Mutational analysis of a minibinder against a Blastocystis J domain-containing protein

The target is a J domain-containing protein from Blastocystis, possibly one domain of it: MDDYYAILGVQRSDNVDTIKKAYRKLALTCHPDKGYSTEKFQLVNKAWDVLSDPVKRANYDKQYFADVDVVAQEIFPFSEFDYRSDDACYTHYCRCGGKFEIYEEEVAEKIEYVQCSECSLVCQIVYSS

The starting design is a 71-residue minibinder with two helices: SKRRRRRIRRKLRRAKRYIRYNKQLYKIFDQAAKSASSARVYIRLKRVRDIYRQLYIRAIKKYNRVKKKLQ

Here is the predicted structure of the unmutated complex.
């Protein structure tokens, strides 16, 4: 299986904006009109097609880098969440600038995992005893 | 009002993408768990699968919550 991160010269941890910049640079310099092979240009475009779509990227990562199962990247005690009456929910900042939201009925159910509204990062919520 | 409705519809499209994303990851890890080579790998993949199942259900609830705002 091809290593799409290596093809684009990026790291597995890079965000899509970084990957996009690398793709654009390669697409301009690897064009067949500049003496590079059509095969390399096709690989660059394939790598971008897969890594630019969050679902395709997640599926590729699972197949290529086996046993990556770190779902929650942050752990917050529920006491760190702030109540927002406008939306009837509790919120916590995400490192991307977005927020994690949990609704009152979800707190009653003690939901442990929530996604950021902007970047799909997952946090685990710890409820005190 | 047109600006408010456009913003809500954008939120609906994003919520719908999260539904698809979480459902697909659930399916990927469910299939991987069924093909696991050891009990330890199976338990790990099943745990990841179950987390995405819960995120999928939650994304549906969020979609419906936002949809109510359009009436």
């Amino acid at each position: 299986m091809d290593d799409y991160y290596a093809i684009l010269g990026v790291q597995r941890s890079d965000n899509v904006d970084t990957i996009k910049k690398a793709y654009r640079k390669l697409a301009l310099t690897c064009h067949p009109d500049k003496g590079y092979s059509t095969e390399k240009f096709q690989l660059v475009n394939k790598a971008w097609d897969v890594l630019s779509d969050p679902v395709k990227r997640a599926n590729y990562d699972k197949q290529y880098f086996a046993d990556v199962d770190v779902v929650a990247q942050e752990i917050f005690p529920f006491s760190e969440f702030d109540y927002r009456s406008d939306d009837a929910c509790y919120t916590h900042y995400c490192r991307c600038g977005g927020k994690f939201e949990i609704y009152e009925e979800e707190v009653a159910e003690k939901i442990e995992y929530v996604q950021c509204s902007e970047c799909s990062l997952v946090c685990q919520i710890v409820y005190s005893s | 009002s047109k600006r408010r409705r456009r913003r809500i519809r954008r939120k609906l499209r994003r919520a719908k993408r999260y539904i698809r994303y979480n459902k697909q990851l659930y399916k990927i890890f469910d299939q991987a768990a069924k093909s696991a080579s050891s009990a330890r790998v199976y338990i790990r993949l099943k745990r990841v699968r179950d987390i995405y199942r819960q995120l999928y259900i939650r994304a549906i609830k969020k979609y419906n919550r936002v949809k109510k705002k359009l009436q």

The starting site centres on target strands at E101–Y103 and Y113–Q115. On binder helix 2, V48, I51, Y52 and L55 cover a nonpolar surface formed by target V71, Y113, V114 and V122, while R58, K62 and R65 pair with target E106, E101 and E105, respectively. On helix 1, R14, Y18 and N22 engage target Q115–E118.

Nothing here has been assayed; all structures and effects on binding are model predictions. Each step mutates the incumbent, the best design so far, and is compared with it.

In the first step, Y18F+F29M confers essentially no change in predicted binding. Removing the hydroxyl at binder position 18 costs a hydrogen bond to the target C116 backbone, but the ring keeps target S117 and adds E118 and C119, which may compensate. Neither residue at position 29 holds a steady contact.

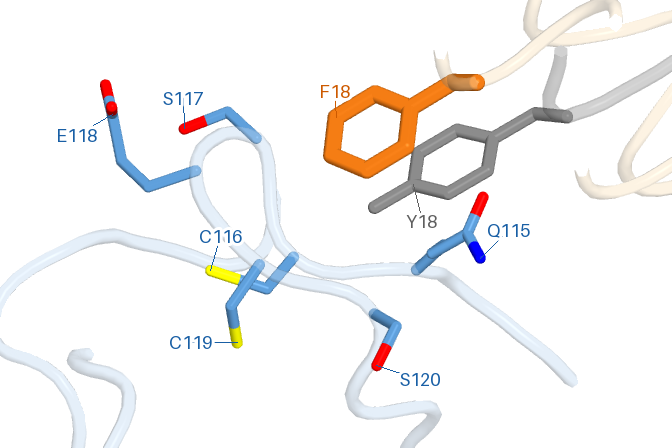
Y18F beside target Q115–S120, with the old side chain gray, the new one orange and target residues blue. Here and below, any dashes link polar atoms that lie close in one sampled model; the text counts only contacts that most of the models share.

Within the binder, Y18F+A32I does not appreciably alter predicted affinity. F18 again trades the backbone hydrogen bond for ring contacts, here with target Q115, S117 and C119, and position 32 stays off the interface. The hydroxyl appears dispensable in this pose.

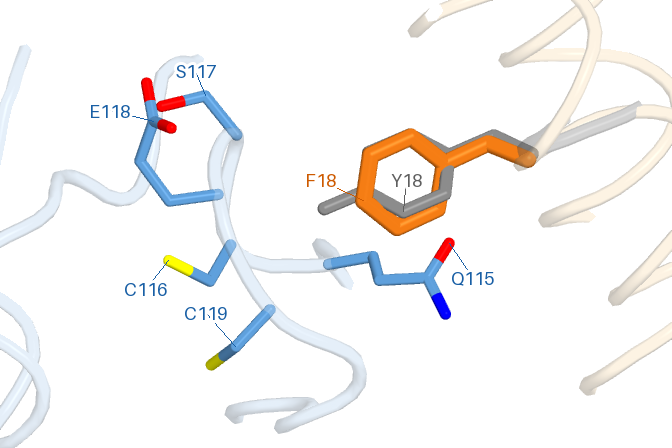
Y18F near target Q115–C119, with the old binder laid onto the new pose.

Introduced into the binder, Y21V+L55R gives a severely compromised predicted affinity. The variant cannot be placed reliably on the target. Binder Y21 only grazes target Q115 and S120, whereas L55 nestles among target Y113, V114, Q115 and V122. A charge in that largely nonpolar site is the likelier cause, although the mutations are not separated.

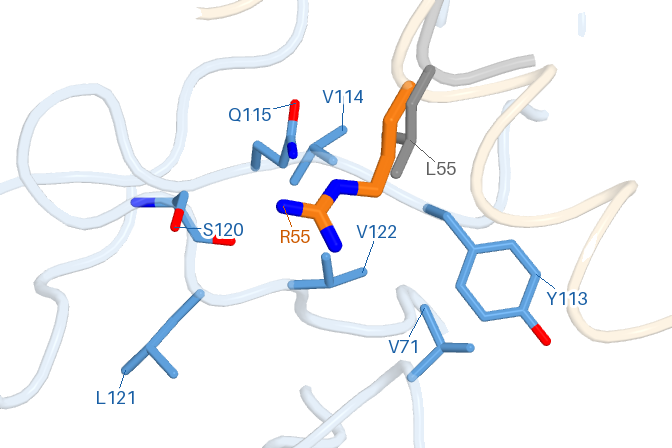
L55R among target V71, Y113–Q115 and V122, with the variant laid onto the earlier design's pose.

Judged against the incumbent, L25V+F29L leaves predicted binding about the same. The pose shifts, but binder position 25 has no steady partner before or after, and L29 merely brushes target A66.

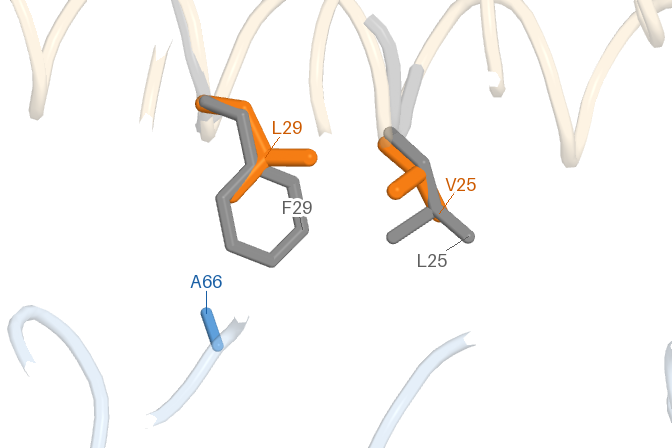
F29L and L25V with target A66, the old binder laid onto the new pose.

The R58L+R65N change decreases predicted affinity. Binder L58 still touches target E106 but lacks the arginine's salt bridge to it, its hydrogen bond to the E101 backbone and its contact with V114. N65 gives up the salt bridge to target E105 and scarcely reaches Y103, and the pose moves. Withdrawing positive charge from this acidic patch plausibly explains the decline.

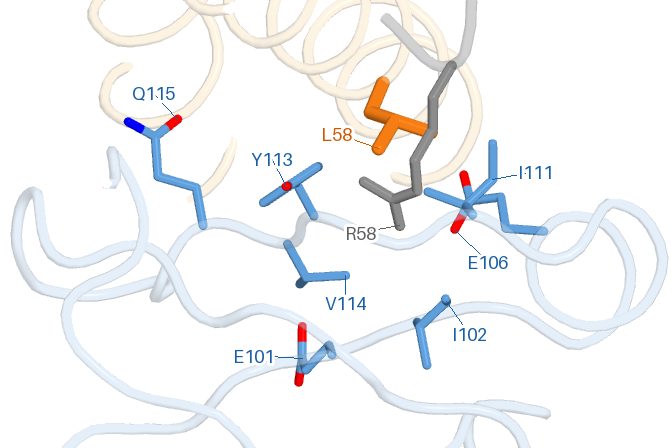
R58L amid target E101, E106, I111 and V114.

With Y21G+F29Y, predicted affinity is conserved. Glycine removes the marginal contacts of binder Y21, and Y29 skims target D67 and V68 in a shifted pose. Tolerance of glycine suggests that the position 21 side chain contributes little in this incumbent.

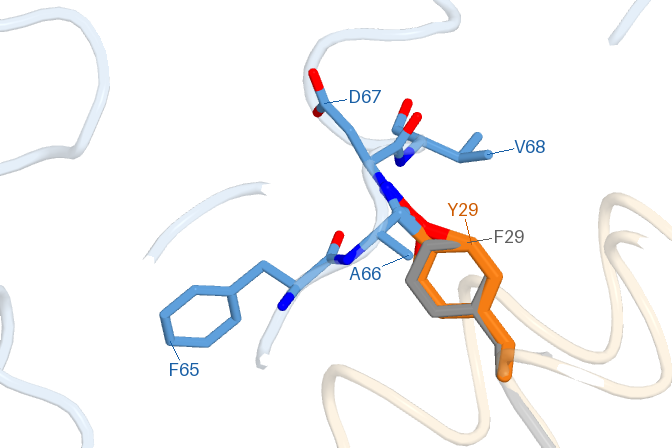
F29Y near target F65–V68, with the old binder laid onto the new pose.

I28M+L55F confers no clear change in modelled binding. Binder F55 retains the leucine's partners, target Y113, V114, Q115 and V122, so the site can evidently accommodate an aromatic ring. As the pose adjusts, binder Y52 leaves target V71 and Y18 gains contacts with target Q115 and E118. Position 28 remains unengaged.

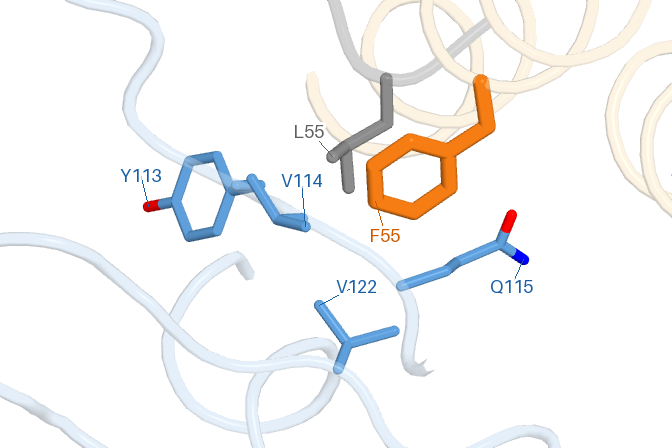
L55F against target Y113, V114, Q115 and V122.

F29W+R65T has little effect on predicted affinity. Binder T65 loses both target Y103 and the salt bridge to E105, while the larger W29 reaches target V70. Either the new contact offsets the loss or R65 is expendable, which would point to R58L as the costlier half of R58L+R65N.

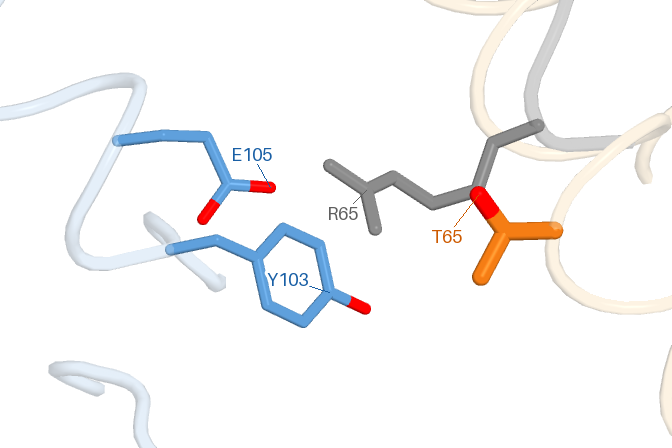
R65T beside target Y103 and E105.

Introduced together, Y21M+R44Y gives a computed affinity close to the incumbent's. Binder M21 settles against target S120. Y44, replacing an arginine without a steady partner, lies on target A58 and K62 and hydrogen-bonds to the A58 backbone. These additions bring no evident benefit.

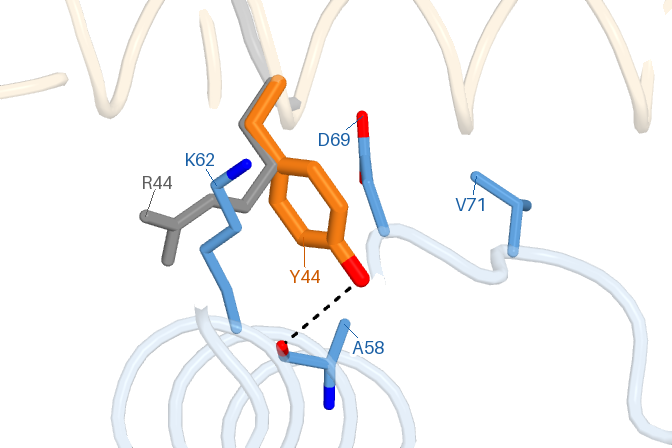
R44Y near target A58, K62, D69 and V71, with the old binder laid onto the new pose.

Relative to the incumbent, A32T+R47K leaves predicted binding essentially unchanged. Binder K47 lacks the arginine's hydrogen bond to target Y113 and only grazes V68 in a shifted pose, while position 32 again finds no partner. That hydrogen bond seems to carry little weight.

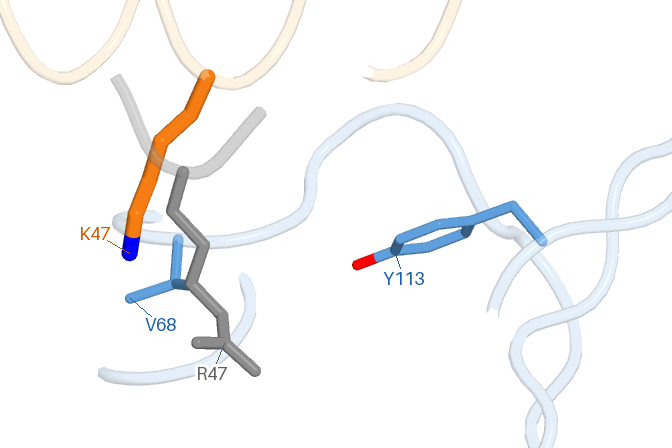
R47K with target V68 and Y113.

Within the binder, A39R+K61R increases predicted affinity, and the variant becomes the incumbent. Where binder K61 hardly reaches target E109, R61 forms a salt bridge, probably helped by its longer side chain and broad guanidinium group. Binder Y18 also gains target Q115. Position 39 makes no steady contact, so K61R is the more obvious contributor, though it is not tested alone.

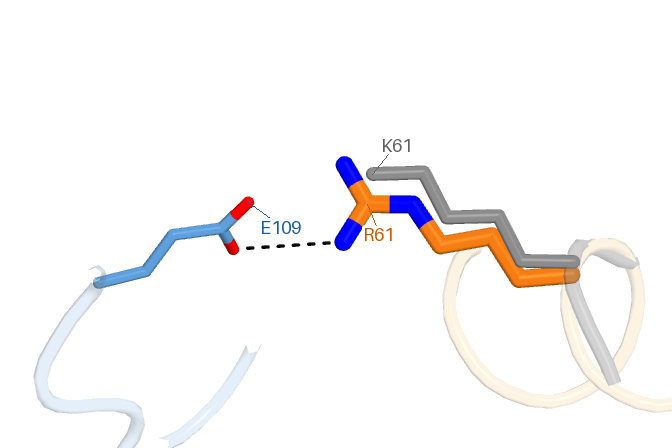
K61R and target E109, with the old binder laid onto the new pose.

The N22H+R65I variant has a sharply compromised predicted affinity. Binder H22 keeps the hydrogen bond to target Q115, and I65 keeps Y103 but loses the E105 salt bridge. Binder Y18 also loses its hold on target C116 and S117. Because the R65T variant tolerates losing the same bridge, disturbance of Y18 by the neighbouring histidine is a plausible cause, but the contribution of I65 is unresolved.

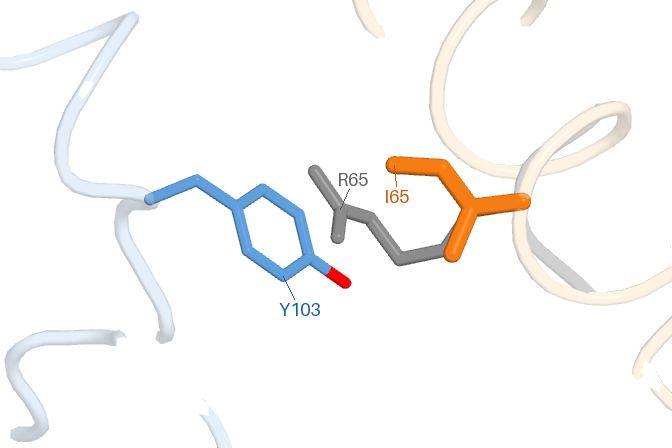
R65I and target Y103, with the old binder laid onto the new pose.

Y21T+K62Y confers about the same predicted binding as the incumbent. Binder Y62 preserves contact with target Y103 but forfeits the salt bridge to E101. Meanwhile, binder T21 meets target V55 and F29 meets target F65, which may balance the loss.

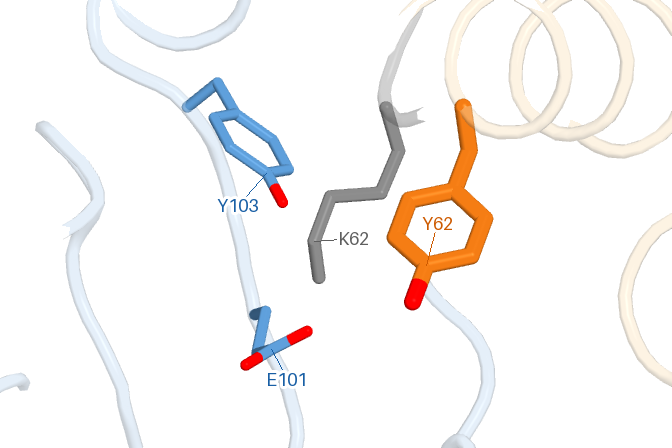
K62Y beside target E101 and Y103.

The S37T+V41K change raises predicted affinity and is carried forward. Neither position, in the binder's loop and early helix 2 respectively, contacts the target steadily before or after, so any influence is presumably indirect. The pose shifts: binder R14 gains a salt bridge to target D17, and binder R17 meets target V16 and hydrogen-bonds to the S52 backbone. Helix 1 now runs along a helical face of the target, with binder R20 and Y21 engaging the stretch from D53 to D61.

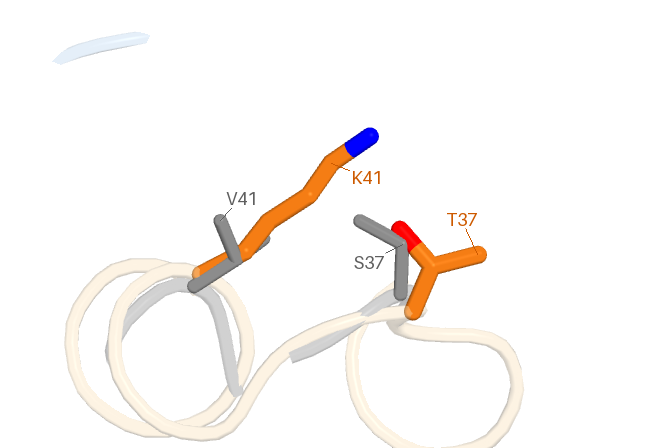
S37T and V41K, with the old binder laid onto the new pose and no target residue close enough to draw.

Introduced into this incumbent, Y18H+Y21G gives a weaker predicted affinity. Binder H18 retains target Q115 and the hydrogen bond to the C119 backbone, but not that to C116. Glycine removes a ring that now rests on target P54, R57, A58 and D61 and hydrogen-bonds to D61. The pose shifts, and binder R14 and R17 lose their newly acquired partners. Y21G was tolerated earlier, so its cost, if it is responsible, depends on the pose.

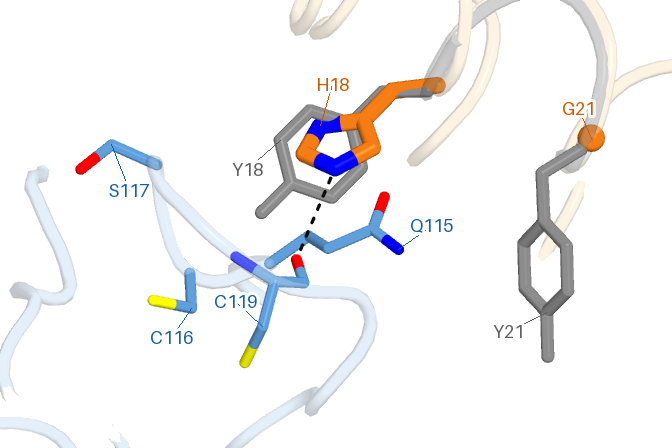
Y18H and Y21G with target Q115, C116, S117 and C119, the old binder laid onto the new pose.

Judged against the incumbent, R20M+Y21M confers diminished predicted binding. Binder M20 loses the arginine's salt bridge to target D53 and its contacts with P54 and V55, while M21 leaves the helical face for target S120. The pose again moves, releasing binder R17 from target V16 and S52. Positions 20 and 21 together appear to anchor helix 1 on this face.

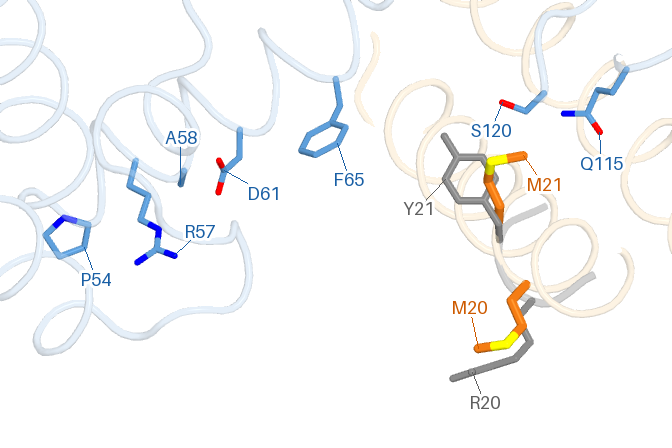
Y21M and R20M near target P54, R57, A58, D61 and S120.

Y26H+L45Y increases predicted affinity and yields a new incumbent. Binder Y45 reaches target A66, with which the leucine has no steady contact, while position 26 stays off the interface. Binder F29 also gains target A66, and R44 forms a salt bridge with target D69. The larger ring may help close the interface around A66, although a contribution from Y26H cannot be excluded.

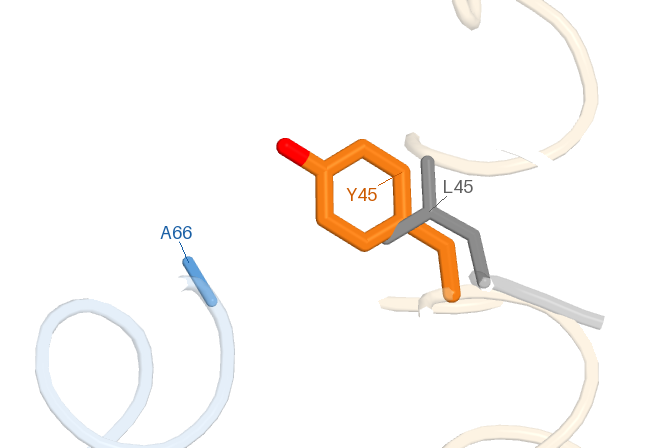
L45Y and target A66.

With L25R+L55M, predicted affinity is severely compromised. In the incumbent, binder L25 lies against target A58, K62 and F65; R25 holds none of these, perhaps because its charge suits neither a nonpolar surface nor a nearby lysine. Binder M55 keeps target Y113 and V122 but loses V114 and Q115. The pose shifts and binder R17 loses target V16, S52 and P54. Both mutations erode hydrophobic contacts, so neither can be singled out.

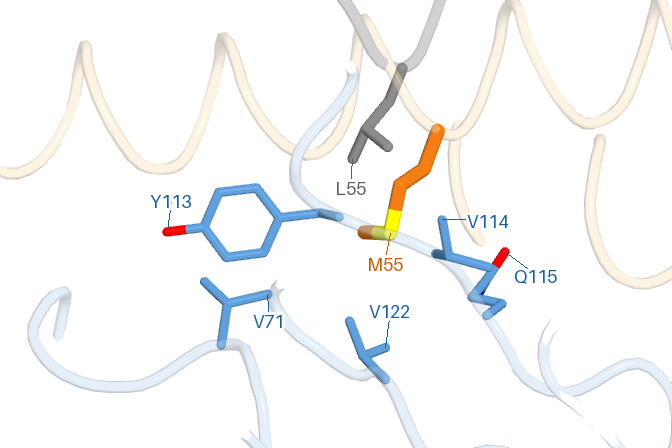
L55M among target V71, Y113, V114, Q115 and V122.

The best design overall combines A39R+K61R, S37T+V41K and Y26H+L45Y. It is predicted to bind far better than the starting design, with a confidently modelled interface: SKRRRRRIRRKLRRAKRYIRYNKQLHKIFDQAAKSATSRRKYIRYKRVRDIYRQLYIRAIRKYNRVKKKLQ

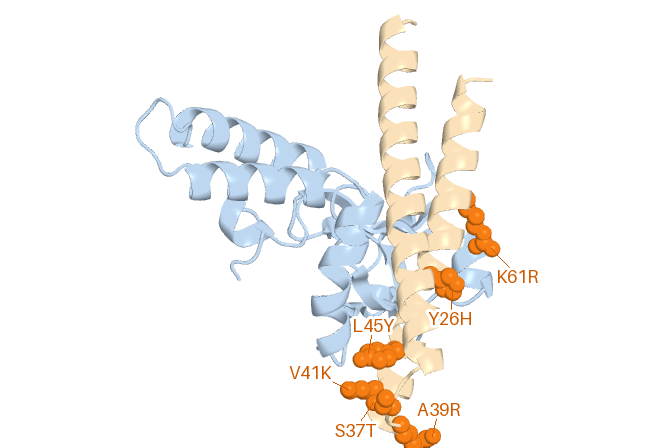
The final complex, with the target pale blue, the binder pale orange and side chains that differ from the start shown as orange spheres.

For this target, the predictions favor a hydrophobic centre flanked by charged and polar contacts. Binder V48, I51, Y52 and L55 cover target F65, V71, Y113, V114 and V122, with leucine or phenylalanine suited to position 55. Basic residues face the target's glutamates, most persuasively arginine at binder positions 58 and 61 opposite target E106 and E109. The salt bridges from binder positions 62 and 65 appear more negotiable.

On helix 1, the predictions favor an aromatic ring at position 18 against target Q115–C119, with asparagine retained at 22. They also favor a pose that reaches the target's helical face through binder R17, R20, Y21 and L25, with F29 and Y45 meeting target A66. Residues outside the interface, such as T37 and K41, may help establish that pose. The changes to avoid, each inferred from paired mutations, are charge at binder positions 25 or 55, loss of arginine at 58, histidine at 22 combined with isoleucine at 65, and removal of R20 or Y21 once they engage the target.